The target is a plastocyanin/azurin family copper-binding protein from Halobacteria, shown here as a sequence that may be one domain of the full protein, and the binder is a nanobody. Residues are numbered sequentially along each chain as shown.

Target sequence: MAQETVKMEEYSFDPVRKTVSPDTAVVWKNVGSASHVVDSVQFHDVADQWQLRTQVLRSGDSAVYEFSEEGIYEYYCGLQGEDMCGVVLVGDVSLSKRLPCE

Starting binder sequence: QVQLVESGGGLVQAGGSLRLSCAASGRIDDVKLMGWFRQAPGKEREFVAVVFVEDDQTDYAHSVKGRFTISRDNAKNTVYLQMNSLKPEDTAVYYCAVDEDGYIFDEFDYWGQGTQVTVSS

Every structure and every effect described below is a structural model's prediction, plausible but not tested by experiment.

The first candidate carries Q57H/G102L on the binder, and its predicted affinity is increased relative to the reference, which at this point is the starting design. Position 57 lies in CDR2 and packs against the target's R58 both before and after the replacement. Position 102 lies in CDR3, where its backbone hydrogen-bonds with the backbone of the target's V56. That bond survives, and the new leucine side chain also packs on the target's Q55. A likely reason for the gain is this added contact, since glycine has no side chain to offer, but the two replacements are not separated. Both are carried forward into the new reference.

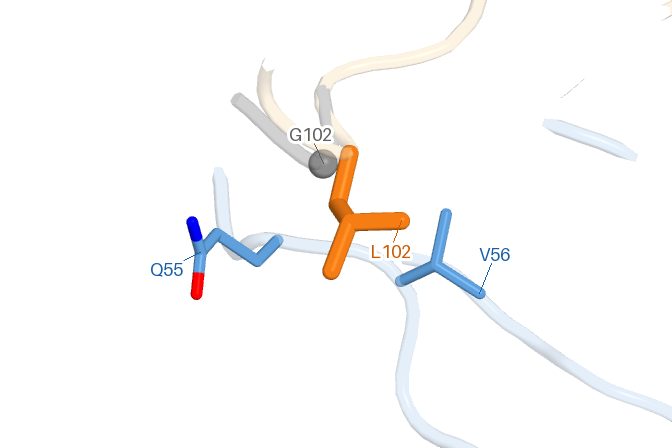
Close-up of G102L on the binder, with the old side chain gray, the new one orange and the target's Q55 and V56 blue. Dashes in these pictures mark polar contacts in a single prediction; the text goes by what most predictions agree on, which may be fewer bonds.

The second candidate is D55Q/Y103L, and its target binding is predicted to be greatly diminished. In the reference, D55 in CDR2 forms a salt bridge with the target's R58, while Y103 in CDR3 packs on T54 and Q55. The model finds no reliable placement for the altered binder, so no new contacts can be read. Glutamine is neutral and cannot replace the salt bridge, which probably contributes, although the loss of the tyrosine ring may matter too. The reference stays as it was.

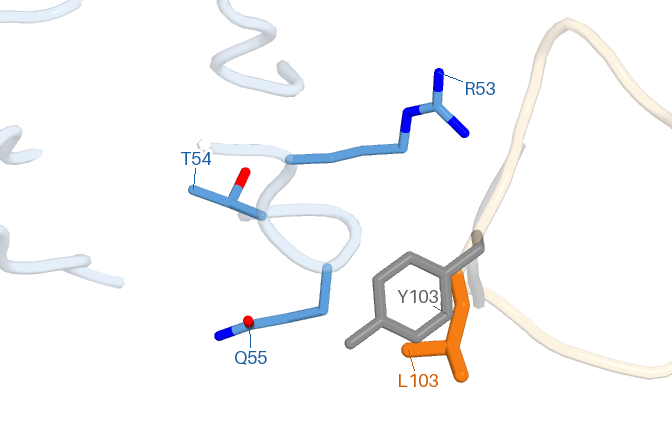
Close-up of Y103L on the binder, near the target's R53, T54 and Q55.

It is the D59I/F105D variant that is assessed next, and its binding is predicted to be far weaker than that of the reference. D59, in CDR2, packs on the target's A34 and S35, and its side chain hydrogen-bonds to S35 and to that residue's backbone. F105, in CDR3, makes only slight contact with R53 and G78. Once again the binder cannot be placed with confidence. Isoleucine's side chain cannot form hydrogen bonds, so the loss at S35 is a reasonable suspect, with F105D a possible accomplice. Neither replacement is kept.

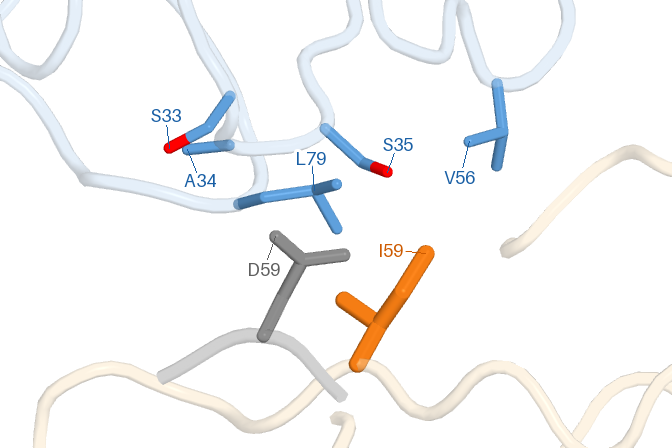
Close-up of D59I on the binder, with the target's S33, A34, S35, V56 and L79.

Evaluated next is F52S/E107Y, a binder predicted to bind much more weakly than the reference. F52 sits in CDR2 and packs on the target's V56 and R58. E107, in CDR3, has no steady contact with the target in the reference. The model no longer gives a trustworthy pose. Serine is far smaller than phenylalanine and cannot fill the same space, which may explain much of the drop, but the effect of E107Y is not isolated. The reference is unchanged.

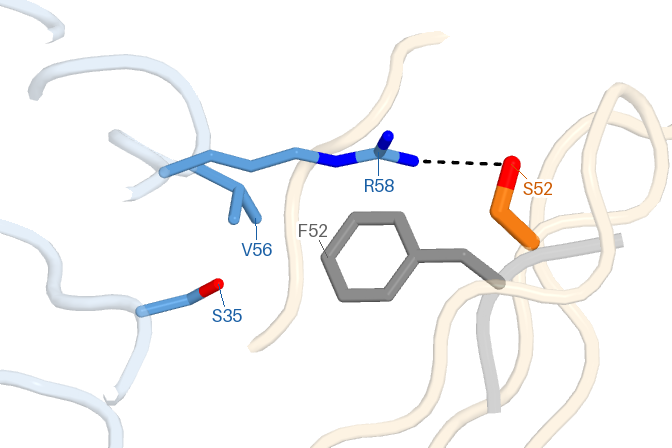
Close-up of F52S on the binder, with the target's S35, V56 and R58.

The variant F52D/D59F alters two CDR2 positions already met, and its affinity is predicted to be much decreased relative to the reference. It puts an acid where the ring had packed on V56 and R58, and a ring where the acid had bonded to S35. No dependable pose results, so whether the new aspartate reaches R58 cannot be said. One plausible reason is that phenylalanine's side chain, like isoleucine's, cannot hydrogen-bond to S35. The pair is dropped.

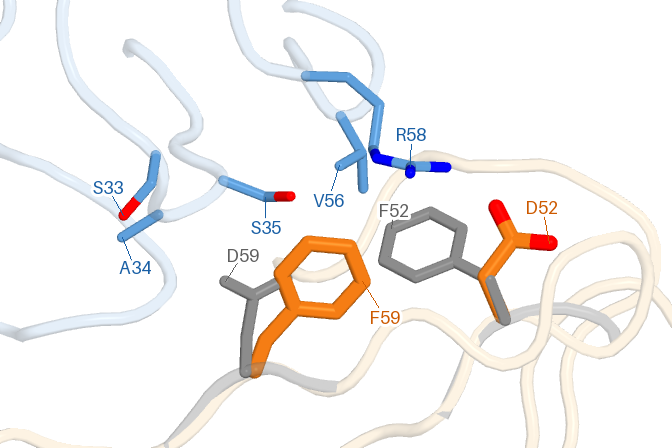
Close-up of F52D and D59F on the binder, laid onto the earlier design's pose, with the target's S33, A34, S35, V56 and R58.

With the mutant F52Y/L102G, target binding is again predicted to be greatly diminished. Tyrosine keeps an aromatic ring at position 52 and adds a hydroxyl, while glycine at 102 restores the starting residue and removes the leucine that packs on Q55. The binder's placement becomes uncertain, which hides the fate of both contacts. The added hydroxyl may suit the site by V56 poorly, and losing the leucine may also cost something; this candidate cannot tell the two apart. The reference stands.

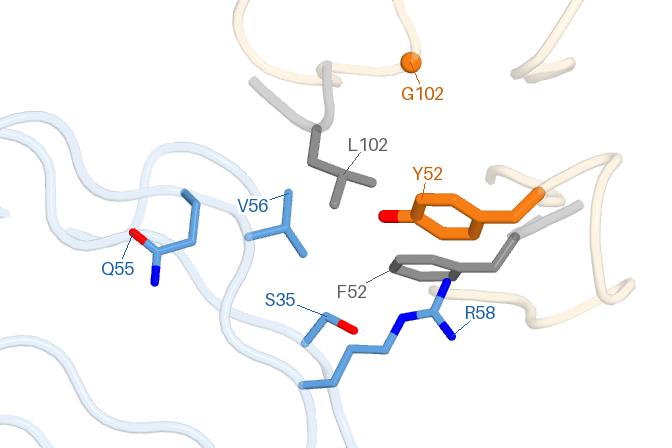
Close-up of F52Y and L102G on the binder, with the target's S35, Q55, V56 and R58.

It is D59E/F105Y whose binding is assessed now, and it is predicted to be far weaker than that of the reference. This is a gentler test of position 59, because glutamate keeps aspartate's negative charge and its ability to hydrogen-bond, and is only longer. At 105, tyrosine adds a hydroxyl to a ring that hardly meets the target. Even so, there is no reliable pose. If position 59 is responsible, the extra length is the likely problem, meaning that charge alone does not satisfy the site around S35. Nothing is carried forward.

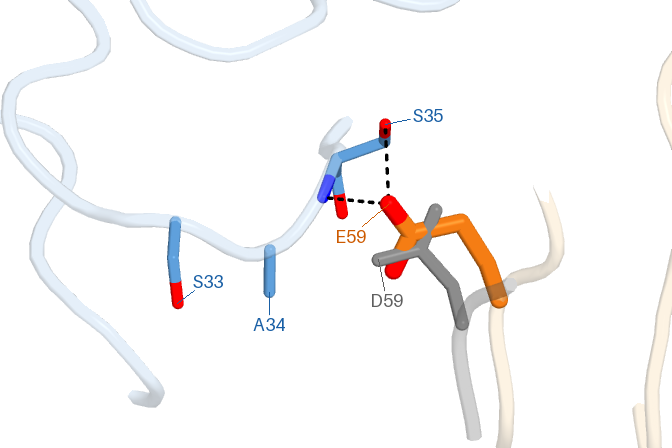
Close-up of D59E on the binder, with the target's S33, A34 and S35.

Evaluated as a pair, F52W/D55I gives a binder predicted to bind much more weakly than the reference. Both positions are in CDR2 and both face the target's R58, F52 by packing and D55 through its salt bridge. The model cannot position the variant with confidence. Isoleucine carries no charge, so the salt bridge cannot form, and this probably hurts; tryptophan is also bulkier than phenylalanine and may fit less well. The reference remains in place.

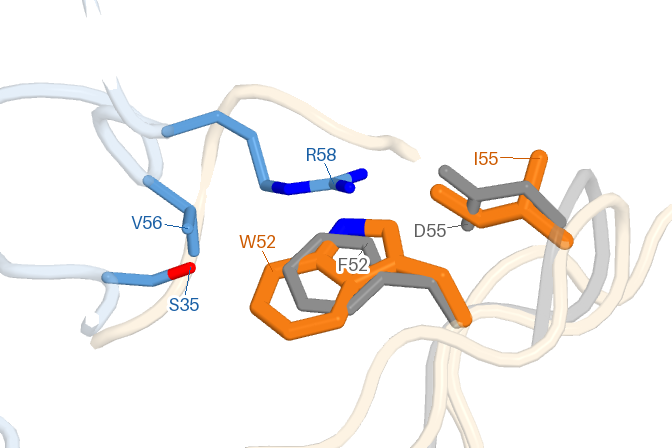
Close-up of F52W and D55I on the binder, laid onto the earlier design's pose, with the target's S35, V56 and R58.

The variant V53A/F108L has a predicted affinity increased relative to the reference. V53 lies in CDR2 and F108 in CDR3, and neither has a steady contact with the target, before or after. Both replacements shorten or slim a hydrophobic side chain. The listed contacts do not explain the improvement; an indirect effect on the loops is possible, but nothing here demonstrates it, and the two replacements cannot be credited separately. Both are carried forward, and the binder with all four replacements becomes the reference.

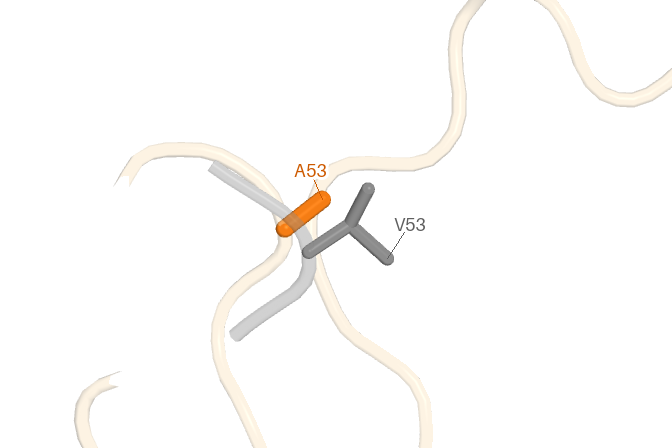
Close-up of V53A on the binder, where no target residue is close enough to be drawn.

The mutant Y103K/F105Y is next, and its target binding is predicted to be diminished. The lysine at 103 loses the packing on T54 and Q55. Tyrosine at 105 now packs on the target's R53, and the neighboring D106 gains a salt bridge with the same arginine. Against these gains, D101 loses its backbone hydrogen bond to Q55, and L102 loses both its packing on Q55 and its backbone bond with V56. The new contacts at R53 apparently do not repay the losses around Q55 and V56. The reference is retained.

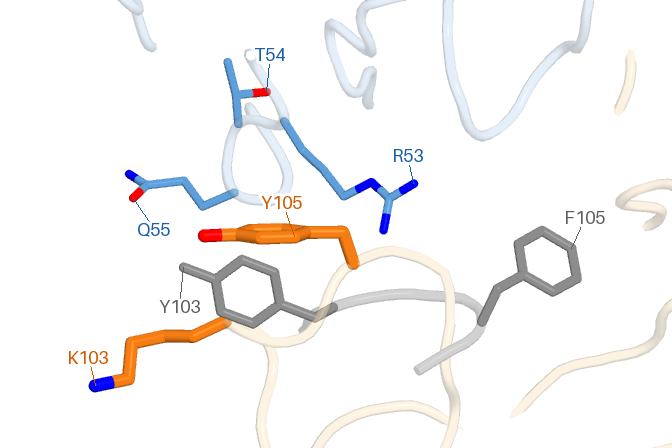
Close-up of Y103K and F105Y on the binder, with the old binder laid onto the new pose and the target's R53, T54 and Q55.

It is the F105G/D106L variant whose binding is assessed here, and it is predicted to be weaker than that of the reference. Both positions are in CDR3. Glycine gives up the ring's slight contact with R53 and G78, and residue 106 has no steady contact either way. Elsewhere, L102 no longer packs on Q55. Glycine is the most flexible residue, so a less settled loop is one possible reason, though the contacts do not prove it. The reference does not change.

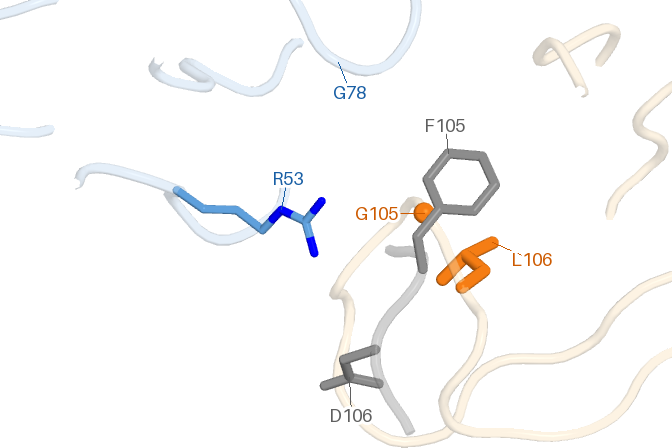
Close-up of F105G and D106L on the binder, with the target's R53 and G78.

Evaluated next, H57L/D101E yields a binder predicted to bind far more weakly than the reference. Leucine at 57 leaves only a marginal contact with R58, where histidine had packed. In CDR3, glutamate at 101 loses the backbone hydrogen bond to Q55 and just grazes that residue, and L102 stops packing on Q55 as well. Leucine lacks histidine's aromatic ring, which may be what packs well against the arginine, but the damage around Q55 is at least as visible. Both replacements are set aside.

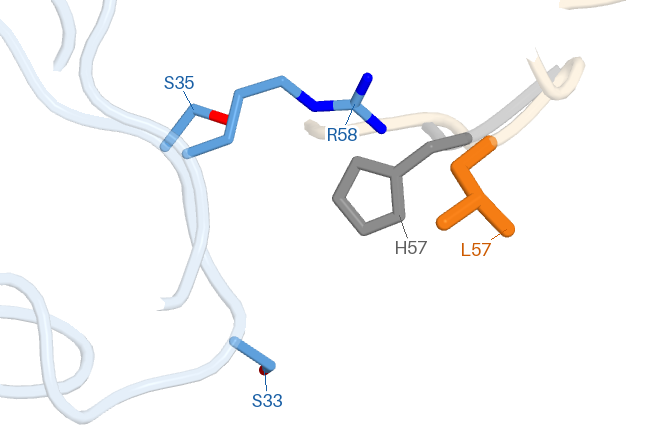
Close-up of H57L on the binder, with the target's S33, S35 and R58.

The variant D59Y/D101H is predicted to have much lower affinity than the reference. It removes the CDR2 aspartate that bonds to S35 and changes the CDR3 residue whose backbone bonds to Q55. No confident placement emerges. Tyrosine can still hydrogen-bond, but it is much larger than aspartate and uncharged, so it is probably a poor substitute beside A34 and S35. The contribution of D101H remains unknown, and the reference stays.

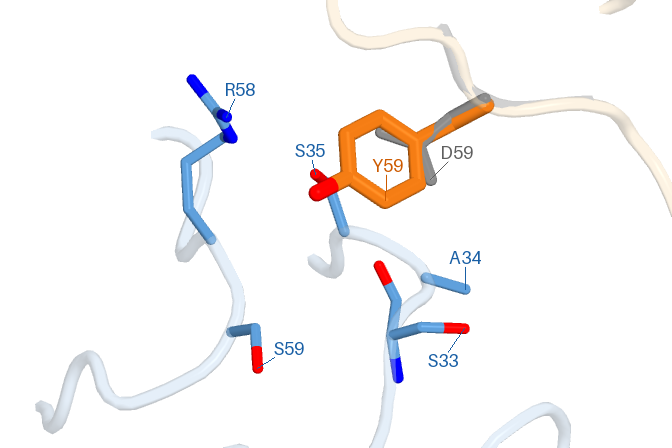
Close-up of D59Y on the binder, laid onto the earlier design's pose, with the target's S33, A34, S35, R58 and S59.

For the mutant L102D/Y103H, target binding is predicted to be diminished. These neighbors in CDR3 both pack on Q55 in the reference, and Y103 also packs on T54. After the change, each only skims Q55, the backbone bond between 102 and V56 is gone, and D101 loses its own backbone bond to Q55. Aspartate is smaller and charged where leucine was hydrophobic, which plausibly weakens the packing, though the histidine is changed at the same time. The reference is kept.

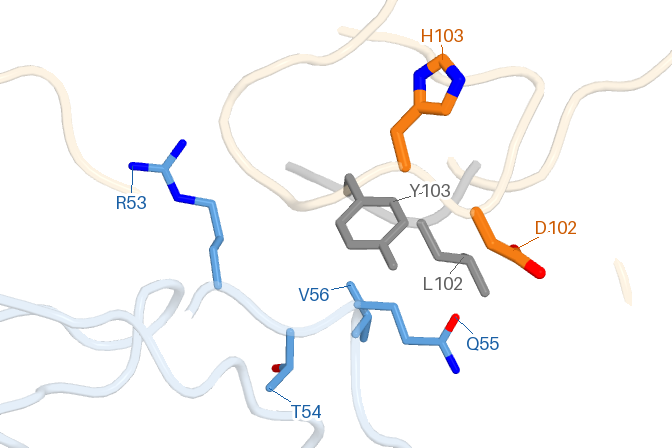
Close-up of L102D and Y103H on the binder, with the target's R53, T54, Q55 and V56.

It is D59Q/F105W that is examined now, and its binding is predicted to be far weaker than that of the reference. Glutamine is polar and can hydrogen-bond, yet it is longer than aspartate and has no charge. Tryptophan enlarges the ring at 105, which has only a light touch on R53 and G78. The model offers no reliable pose. The result fits a site near S35 that needs a short, charged side chain, with the caveat that the tryptophan might be to blame. The reference is unaltered.

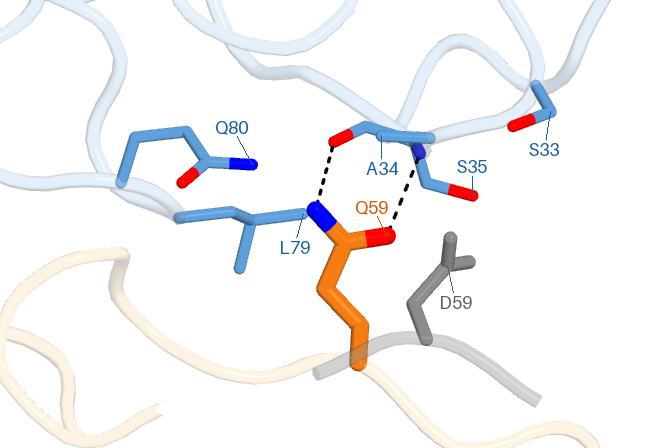
Close-up of D59Q on the binder, with the target's S33, A34, S35, L79 and Q80.

Evaluated together, L33R/D55A gives a binder predicted to bind much more weakly than the reference. L33, in CDR1, just brushes the target's V56, and arginine there is both larger and positively charged. At 55, alanine has no charge to pair with R58. The pose is again unreliable. Losing the salt bridge is a likely cause, as it is for the other uncharged residues tried at 55, but L33R could also be disruptive. Neither is adopted.

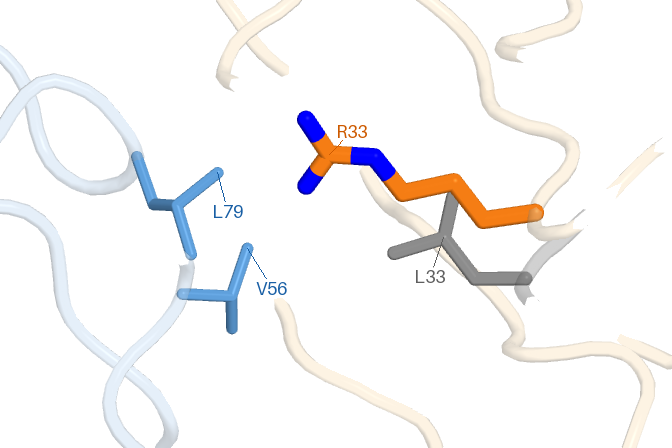
Close-up of L33R on the binder, with the target's V56 and L79.

The variant F52Y/D101S is predicted to have decreased affinity relative to the reference. Here the contacts can be read. In the current reference F52 packs on S35, V56 and R58; Y52 still packs on V56 and R58 and gains a hydrogen bond to S35. Meanwhile, S101 loses the backbone bond to Q55, and D59 no longer packs on A34. The new hydrogen bond evidently does not make up for these losses, though which replacement costs more is unclear. The reference holds.

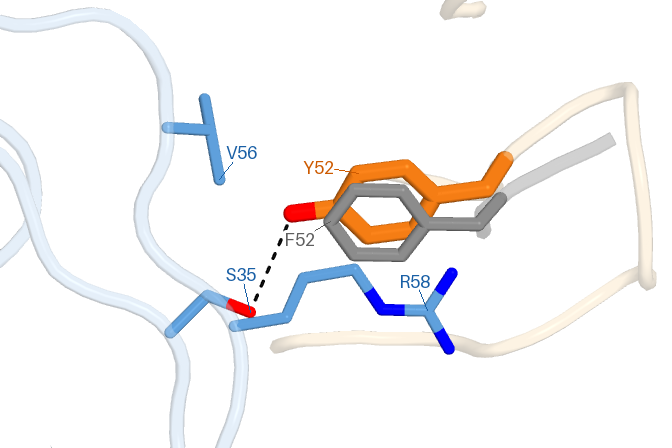
Close-up of F52Y on the binder, with the target's S35, V56 and R58.

With the mutant Y103N/F105Y, target binding is predicted to be diminished. Asparagine at 103 merely grazes R53 and Q55 instead of packing on T54 and Q55. Tyrosine at 105 does better than the old phenylalanine, packing on G78 and L79 and hydrogen-bonding through its side chain to the backbone of G78. L102 shifts its packing from Q55 to V56. Asparagine is smaller than tyrosine and not aromatic, so the lost packing at 103 may outweigh what 105 gains. The reference is not replaced.

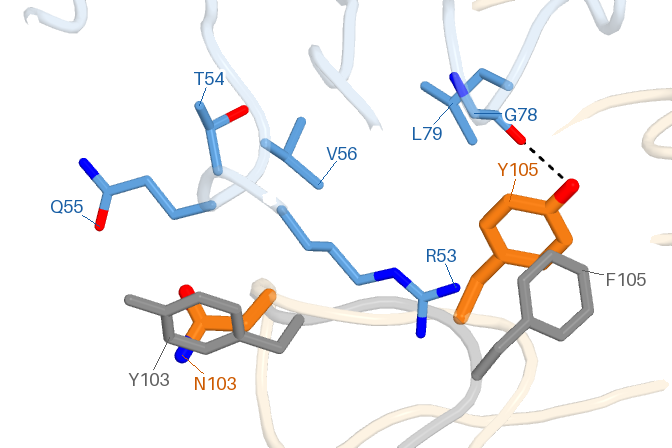
Close-up of Y103N and F105Y on the binder, with the target's R53, T54, Q55, V56, G78 and L79.

The best design overall is therefore the reference carrying Q57H, G102L, V53A and F108L, and it is predicted to bind far more strongly than the starting design. Its modelled interface deserves moderate confidence.

Final binder sequence: QVQLVESGGGLVQAGGSLRLSCAASGRIDDVKLMGWFRQAPGKEREFVAVVFAEDDHTDYAHSVKGRFTISRDNAKNTVYLQMNSLKPEDTAVYYCAVDEDLYIFDELDYWGQGTQVTVSS

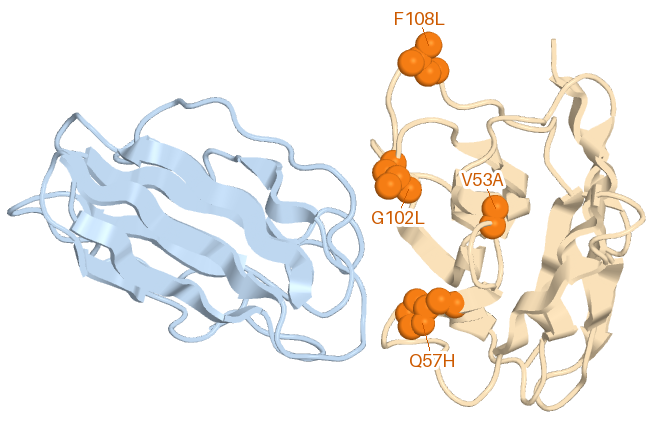
The whole final complex, with the target pale blue, the binder pale orange and the side chains that differ from the start shown as orange spheres.

In these predictions, the target wants a binder that meets S35 and R58 with CDR2 while CDR3 lies along T54, Q55 and V56. Position 59 favors aspartate: isoleucine, phenylalanine, glutamate, tyrosine and glutamine all accompany large losses, which points to a short acid beside A34 and S35. Position 55 favors a negative charge facing R58, since none of the uncharged residues tried there holds up. Position 52 favors phenylalanine; serine, aspartate, tryptophan and tyrosine all appear in weaker candidates, even when tyrosine gains a hydrogen bond. Every one of these replacements came with a partner, so the pattern is suggestive rather than proven.

In CDR3, leucine at 102 looks better than glycine or aspartate, and tyrosine at 103 better than leucine, lysine, histidine or asparagine, with both side chains packing around Q55. Aspartate at 101 is best left alone, because its backbone bond to Q55 disappears in both readable candidates that change it. At 57, histidine is the favored partner for R58, and leucine a doubtful one. The benefit of alanine at 53 and leucine at 108 is predicted but unexplained by contacts.

What the predictions advise against is trading the contacts around S35, Q55, V56 and R58 for new ones elsewhere. Tyrosine at 105 shows this well: it can gain contacts with R53 or with G78 and L79, yet no candidate containing it surpasses the reference. An added contact is worth having when the established ones survive it.